# A nanobody against a Bradyrhizobium GntR family regulator

An aspartate on a helix near the C-terminus lies amid the nonpolar side chains of this binding site. The target is a GntR family transcriptional regulator from Bradyrhizobium, and the binder is a nanobody. All structures and binding effects described here were computed, not measured.

Target sequence: MISKGGDKTNFESSIRAVERETLNDRVYRELRTMIMSGGFVPGAEMKLRTLAQSLHVSLMPVRDAIGRLVVERALKMLPNHRVIVPEITIDEFLEIRRVRILLEGEAAALACAHIGTDGIAELKRLHEKIKSLGTNKQRQFWALNQEFHFTIYEAAKSPLLLSIIESLWLQIGPVFNQIPMNLTSEGARGHQRIITALSSRDAKAARAALTEDLMKGGDRVIATLIQDKQPAG

Starting nanobody: QVQLQESGGGLVQAGGSLRLSCAASGSISSIEVMTWYRQAPGKQREWVATMSSYGYKLYASSVEGRFTLSRDNAKNTVYLQMNSLKPEDTAVYYCNLYDGGGEYWGQGTQVTVSS

In silico complex, binder last:
Amino acid sequence: MISKGGDKTNFESSIRAVERETLNDRVYRELRTMIMSGGFVPGAEMKLRTLAQSLHVSLMPVRDAIGRLVVERALKMLPNHRVIVPEITIDEFLEIRRVRILLEGEAAALACAHIGTDGIAELKRLHEKIKSLGTNKQRQFWALNQEFHFTIYEAAKSPLLLSIIESLWLQIGPVFNQIPMNLTSEGARGHQRIITALSSRDAKAARAALTEDLMKGGDRVIATLIQDKQPAG
Amino acid sequence: QVQLQESGGGLVQAGGSLRLSCAASGSISSIEVMTWYRQAPGKQREWVATMSSYGYKLYASSVEGRFTLSRDNAKNTVYLQMNSLKPEDTAVYYCNLYDGGGEYWGQGTQVTVSS
């Protein structure tokens, strides 16, 4: 009379799957956000116990989240099975920037059709916060810059594109932590050009303004990477 | 394999000008980043200027306003125009190239600025 699918069997399988998926996703999202915003320095070892304590979870969700981040190339597993935040070479950064320009420029163009008044207001608030930062606020600057960009990319309404862009930011985010950043009127004008293009629904201008922001920001990263590798002679 | 050849060095009086060239040849796919370094006798090699593939130019504070980068993509050549030269600019100047697949160095060219 009762379905042989076994209420007990279905119920137990369903409960375990939901609970495991949700916890792993939460831990993964927290670690991803920290990486993308420069919360970990390049070369740092990912210590499972310390992370689990900080996140108030057991070791297994952290291990699973780290495994996902290694597959995404946000973290690197060494031959001795330790996991580190990778350092990035100039050649690797150049390749990633080429791909970012293509994808993030498209996301900015798509955002022109979909970003609403609340999205524009959020970009303006983030822009004003960035402008008000003092000179020793590099961590806060990169966190706000990440929020500014992803407010745009989320408005593109393209989940696949967003996930690919996130994977690129996972690779470069830690490098931003290491770079001293002086706010300039040039940087503020770049963000303003993006807001202006989005407000006017001008997809071509939005793509161009974002591309310019990525080129100028990337050139500062390149300059820092070059200065850091200067020969000792 | 890529080869870099610097030229344009020499002896010049203070206040004068020189233009250095760095020509890339061989199996080069693109000029992604071109950098000038210099090394004075007994000193560490120091960064002078960098040009990226998108044309962004960055200069050391000691040369900003006096030195200018430019490029000729048809010849795979980057130039360093050095104006208002000072005795402290005396050094061997090296060019460095990243082409997306590797890093390459030139052999250097001597610049001597007399007072």

Numbering runs sequentially along each chain and follows no antibody scheme. Each trial altered the working design, the best nanobody so far, and was compared with it.

## Trial 1: Tyr56Ser

Tyr56, in the nanobody's CDR2, rested against that aspartate, target Asp219. With serine, predicted binding was essentially unchanged, and the tyrosine stayed. Ser56 kept the contact and added a hydrogen bond to Asp219, which may have offset the loss of the ring.

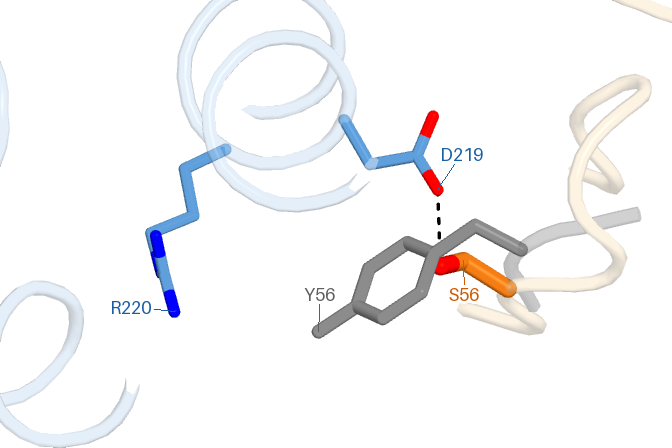
Tyr56Ser beside target Asp219 and Arg220, with the old side chain gray, the new one orange and target residues blue. Dashes in these pictures mark polar contacts in a single prediction; the text goes by what most predictions agree on, which may be fewer bonds.

## Trial 2: Tyr54Lys

Tyr54, also in CDR2, lay against target Arg97 and Met215. The lysine variant was a poorer predicted binder and was dropped. It could not be placed reliably on the target, though a positive charge near Arg97 is a plausible liability.

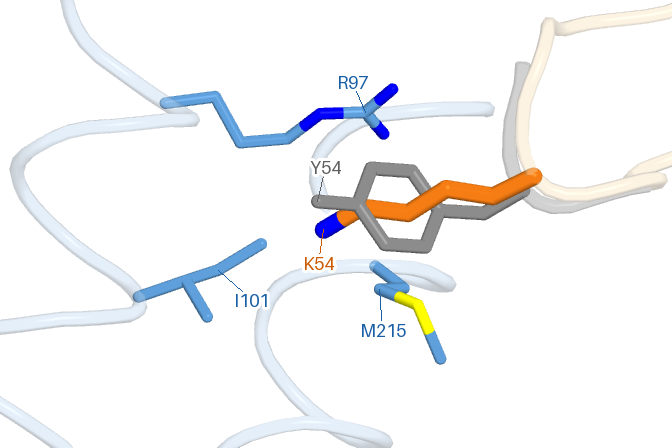
Tyr54Lys laid onto the earlier pose, with target Arg97, Ile101 and Met215.

## Trial 3: Val33Phe

Val33 in CDR1 touched target Leu94 and Ile222. Computed binding went up with phenylalanine, and this became the working design. The ring kept both contacts and reached target Asp219, Ala223 and Ile226, apparently filling a largely nonpolar patch that valine only partly covered. Nanobody Thr35, Thr50 and Ser52 also gained packing contacts, while Trp47 lost touch with target Gln230.

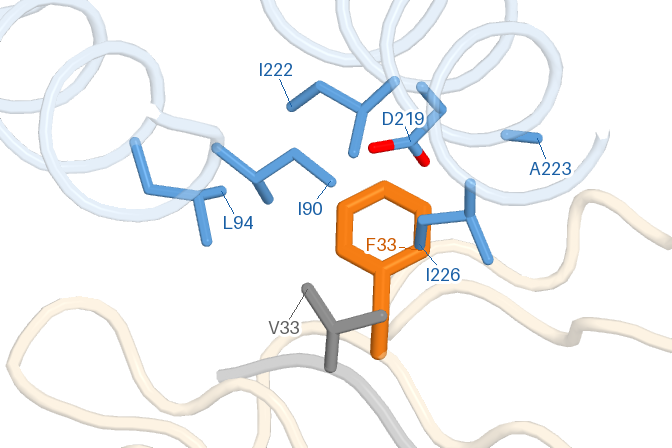
Val33Phe among target Leu94, Asp219, Ile222, Ala223 and Ile226.

## Trial 4: Tyr54Ile

Tyr54 now leaned on target Met215 alone. Isoleucine was predicted to be very harmful and was not kept. No dependable complex emerged. A nonpolar side chain that branches close to the backbone may fit poorly where charged residues surround the methionine.

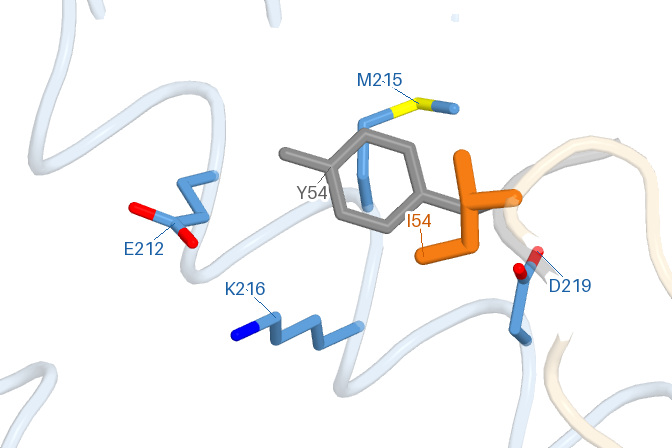
Tyr54Ile near target Glu212, Met215, Lys216 and Asp219.

## Trial 5: Tyr98Lys

Tyr98 in CDR3 packed against target Ile90 and Ile226 and hydrogen-bonded to Lys229. Predicted binding was reduced by lysine, so tyrosine remained. Lys98 still touched Ile90 and formed a salt bridge with target Asp91, but lost Ile226 and Lys229. The new charge pair apparently could not replace a ring spanning two helices.

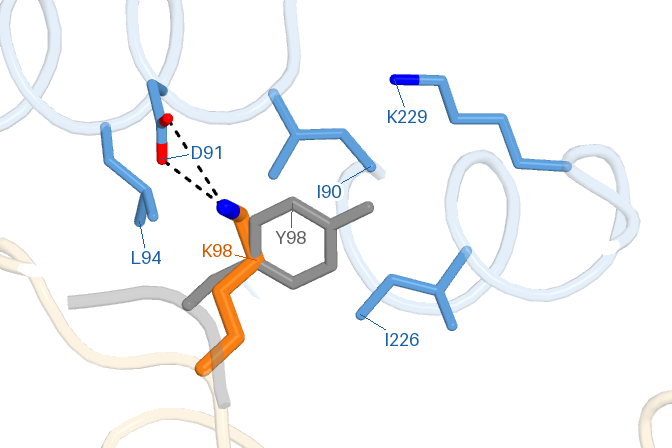
Tyr98Lys with target Ile90, Asp91, Ile226 and Lys229.

## Trial 6: Tyr98Ser

The same tyrosine, lying between target Ile90, Ile226 and Lys229, was shortened to serine. This variant was predicted to bind far worse and was discarded. Its position on the target was uncertain. Serine retains a hydroxyl but probably lacks the reach for either the packing or the hydrogen bond.

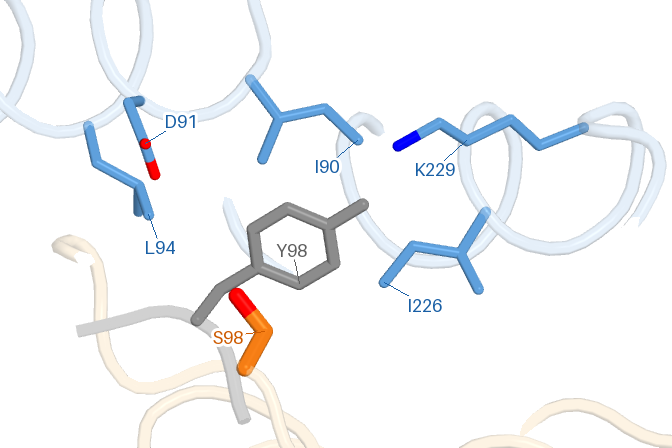
Tyr98Ser with target Ile90, Asp91, Ile226 and Lys229.

## Trial 7: Ser53Lys

Ser53 in CDR2 had no lasting contact with the target. Lysine there made computed binding go down, and serine stayed. Lys53 found no steady partner either, so the contacts do not explain the loss.

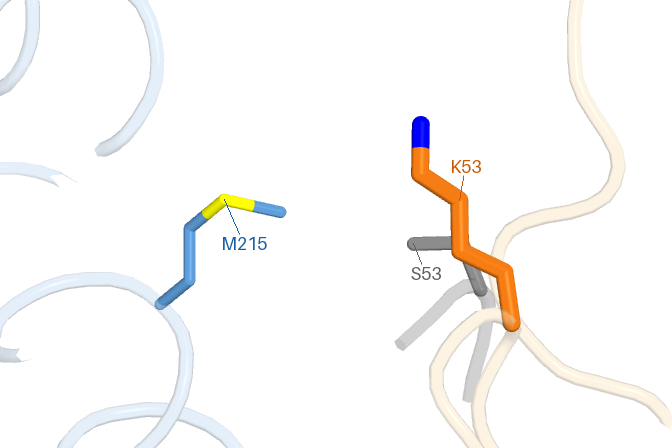
Ser53Lys near target Met215.

## Trial 8: Ser53Arg

Arginine was tried in place of the same unengaged serine. It was predicted to be harmless but offered no gain, and was not adopted. Arg53 also made no consistent contact. Since arginine was tolerated, positive charge alone seems an unlikely explanation for the lysine result.

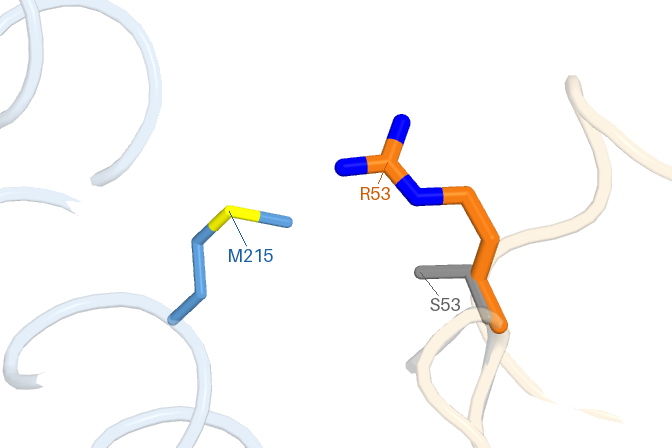
Ser53Arg near target Met215.

## Trial 9: Ser52Gly

Ser52 in CDR2 touched target Asp219 and hydrogen-bonded to it. Glycine left predicted binding about the same, so the working design stood. Gly52 only grazed Asp219, but the backbone of nanobody Tyr54 now hydrogen-bonded to that aspartate, and Ser53 to target Arg97. These new bonds may have compensated.

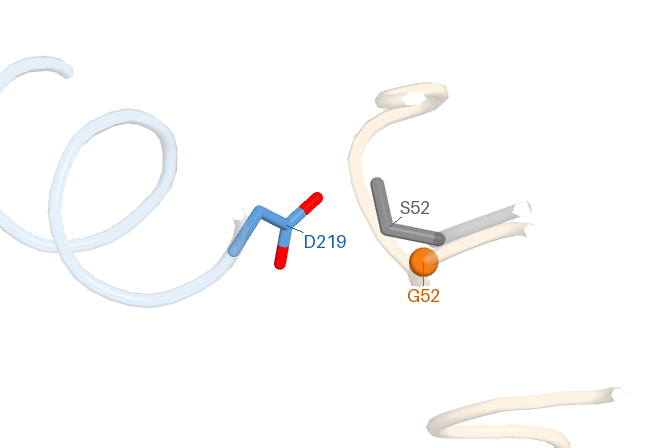
Ser52Gly beside target Asp219.

## Trial 10: Tyr56Gln

By now Tyr56 covered target Asp219, Arg220 and Ala223. Computed binding went down sharply with glutamine, which was rejected. No trustworthy binding arrangement was found. Lost packing is a possible cause, but serine had been tolerated before Phe33 arrived, so the ring's value may depend on its surroundings, or glutamine may simply fit badly.

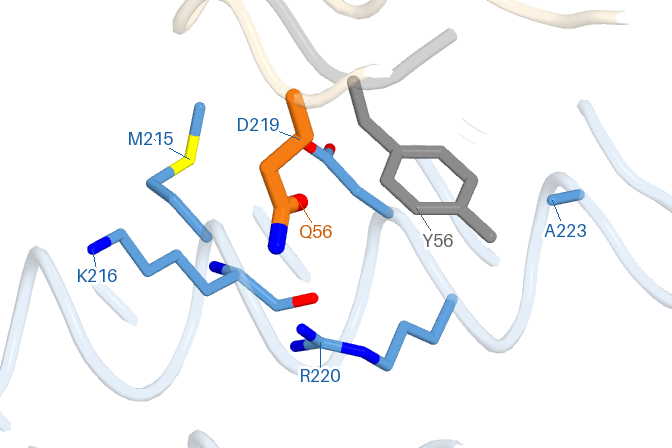
Tyr56Gln with target Asp219, Arg220 and Ala223.

## Trial 11: Thr50Tyr + Tyr54Asn + Leu58His

In CDR2, Thr50 touched target Ala223 and Ile226, Tyr54 touched Met215, and Leu58 touched Ala223 and Gln227. Together the substitutions gave a much poorer predicted binder, and none was kept. The complex could not be modelled with confidence. A bulky Tyr50 might crowd the helix, but no single substitution can be blamed.

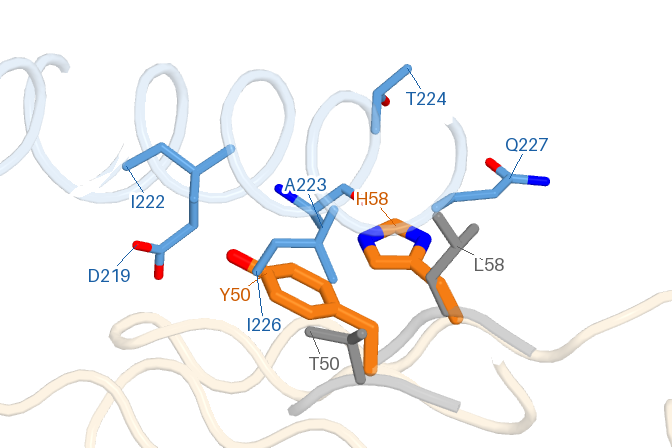
Thr50Tyr and Leu58His laid onto the earlier pose, with target Ala223, Ile226 and Gln227.

## Trial 12: Tyr54Gln

Tyr54, still resting on target Met215, was replaced by glutamine. Predicted binding was improved, and the substitution joined the working design. Gln54 held on to Met215 and also reached target Asp219. Flexible, polar and uncharged, it may suit this mixed surface better than charged lysine or branched isoleucine.

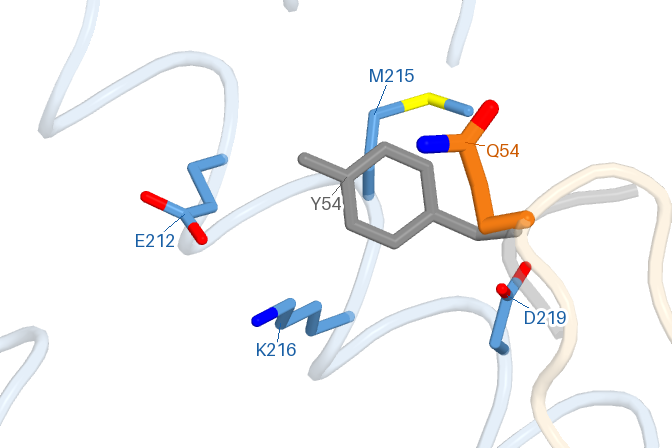
Tyr54Gln near target Glu212, Met215, Lys216 and Asp219.

## Trial 13: Leu58Lys + Asp99Thr + Gly100Val

Leu58 in CDR2 lay against target Ala223 and Gln227. In CDR3, Asp99 had no regular partner, and the backbone of Gly100 hydrogen-bonded to target Asp91. The combination was predicted to be helpful, and all three were carried forward.

Lys58 hydrogen-bonded to target Thr224 and Gln227, Val100 packed against target Arg98, and Thr99 remained unengaged. Nanobody Tyr98 added contacts with target Asp91 and Leu94. Nanobody Glu32 gained packing on target Arg98 but lost a salt bridge to Arg97, and Gln54 slipped away from Asp219. The new bonds and packing plausibly outweighed the losses, though the credit cannot be divided among the substitutions.

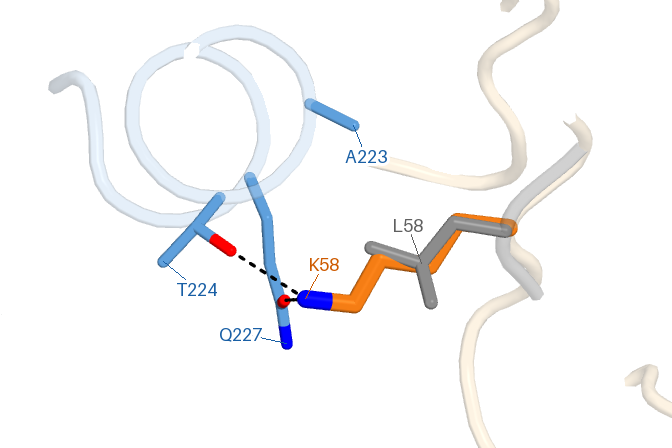
Leu58Lys with target Ala223, Thr224 and Gln227.

## Trial 14: Tyr98Ser

Nanobody Tyr98 now contacted target Ile90, Asp91, Leu94 and Ile226, besides bonding to Lys229. Serine again reduced predicted binding greatly and was set aside. With no credible complex to inspect, the likeliest reading is that the surrounding changes had not lessened the need for the ring.

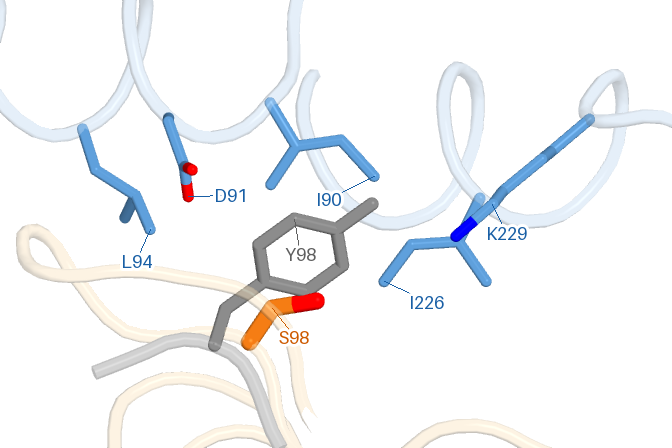
Tyr98Ser with target Ile90, Asp91, Leu94, Ile226 and Lys229.

## Trial 15: Glu32Phe + Gln54Ile + Tyr56Gln

Glu32 in CDR1 touched target Leu94 and formed a salt bridge with Arg98. Gln54 met target Met215, and Tyr56 covered Asp219, Arg220 and Ala223. The variant was predicted to bind far worse and was not retained. Its placement was unresolved. Phenylalanine cannot form the salt bridge, but Ile54 and Gln56 had each been damaging alone, so the effect of Phe32 is unknown.

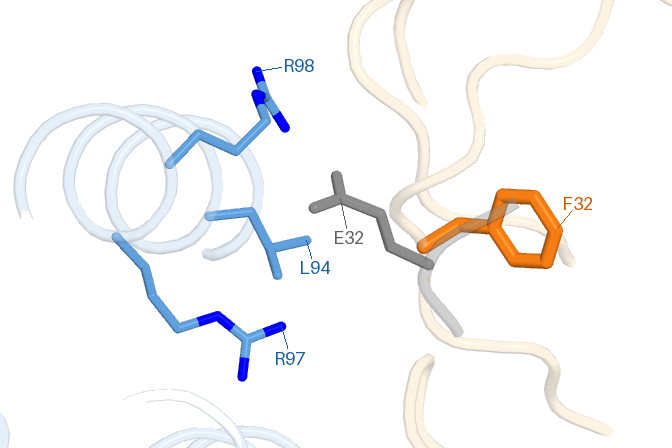
Glu32Phe laid onto the earlier pose, with target Leu94, Arg97 and Arg98.

## What the target wants from a binder

The best design came from trial 13 and carried Val33Phe + Tyr54Gln + Leu58Lys + Asp99Thr + Gly100Val. It was a far better predicted binder than the start, with a confidently modelled interface.

Final nanobody: QVQLQESGGGLVQAGGSLRLSCAASGSISSIEFMTWYRQAPGKQREWVATMSSQGYKKYASSVEGRFTLSRDNAKNTVYLQMNSLKPEDTAVYYCNLYTVGGEYWGQGTQVTVSS

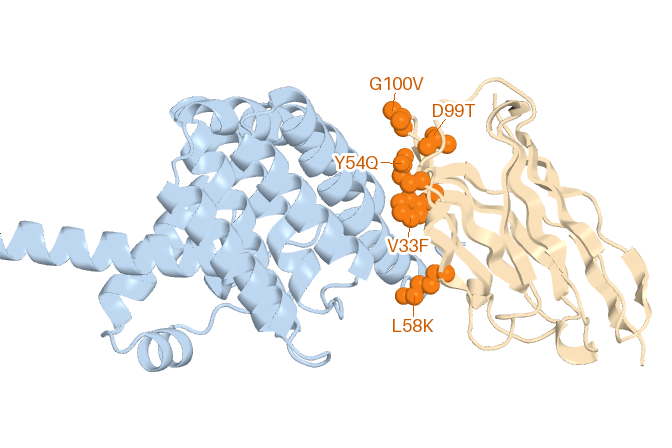
The final complex, with the target pale blue, the nanobody pale orange and side chains that differ from the start as orange spheres.

The predictions favor aromatic side chains over the target's nonpolar patch: nanobody Phe33 against Leu94, Ile222 and Ile226, and Tyr98 against Ile90 and Ile226, within bonding reach of Lys229. Beside target Met215 they favor glutamine at position 54, with Tyr56 retained over Asp219, Arg220 and Ala223. Nanobody Ser52 bonded to Asp219 but appeared replaceable.

Lys58 and Val100 were supported only as part of a group with Thr99. Nanobody Glu32 and Glu103 formed modelled salt bridges with target Arg98 and Lys229, although neither was tested alone.

The predictions argue against lysine or serine at nanobody position 98, lysine or isoleucine at 54, glutamine at 56 and lysine at 53.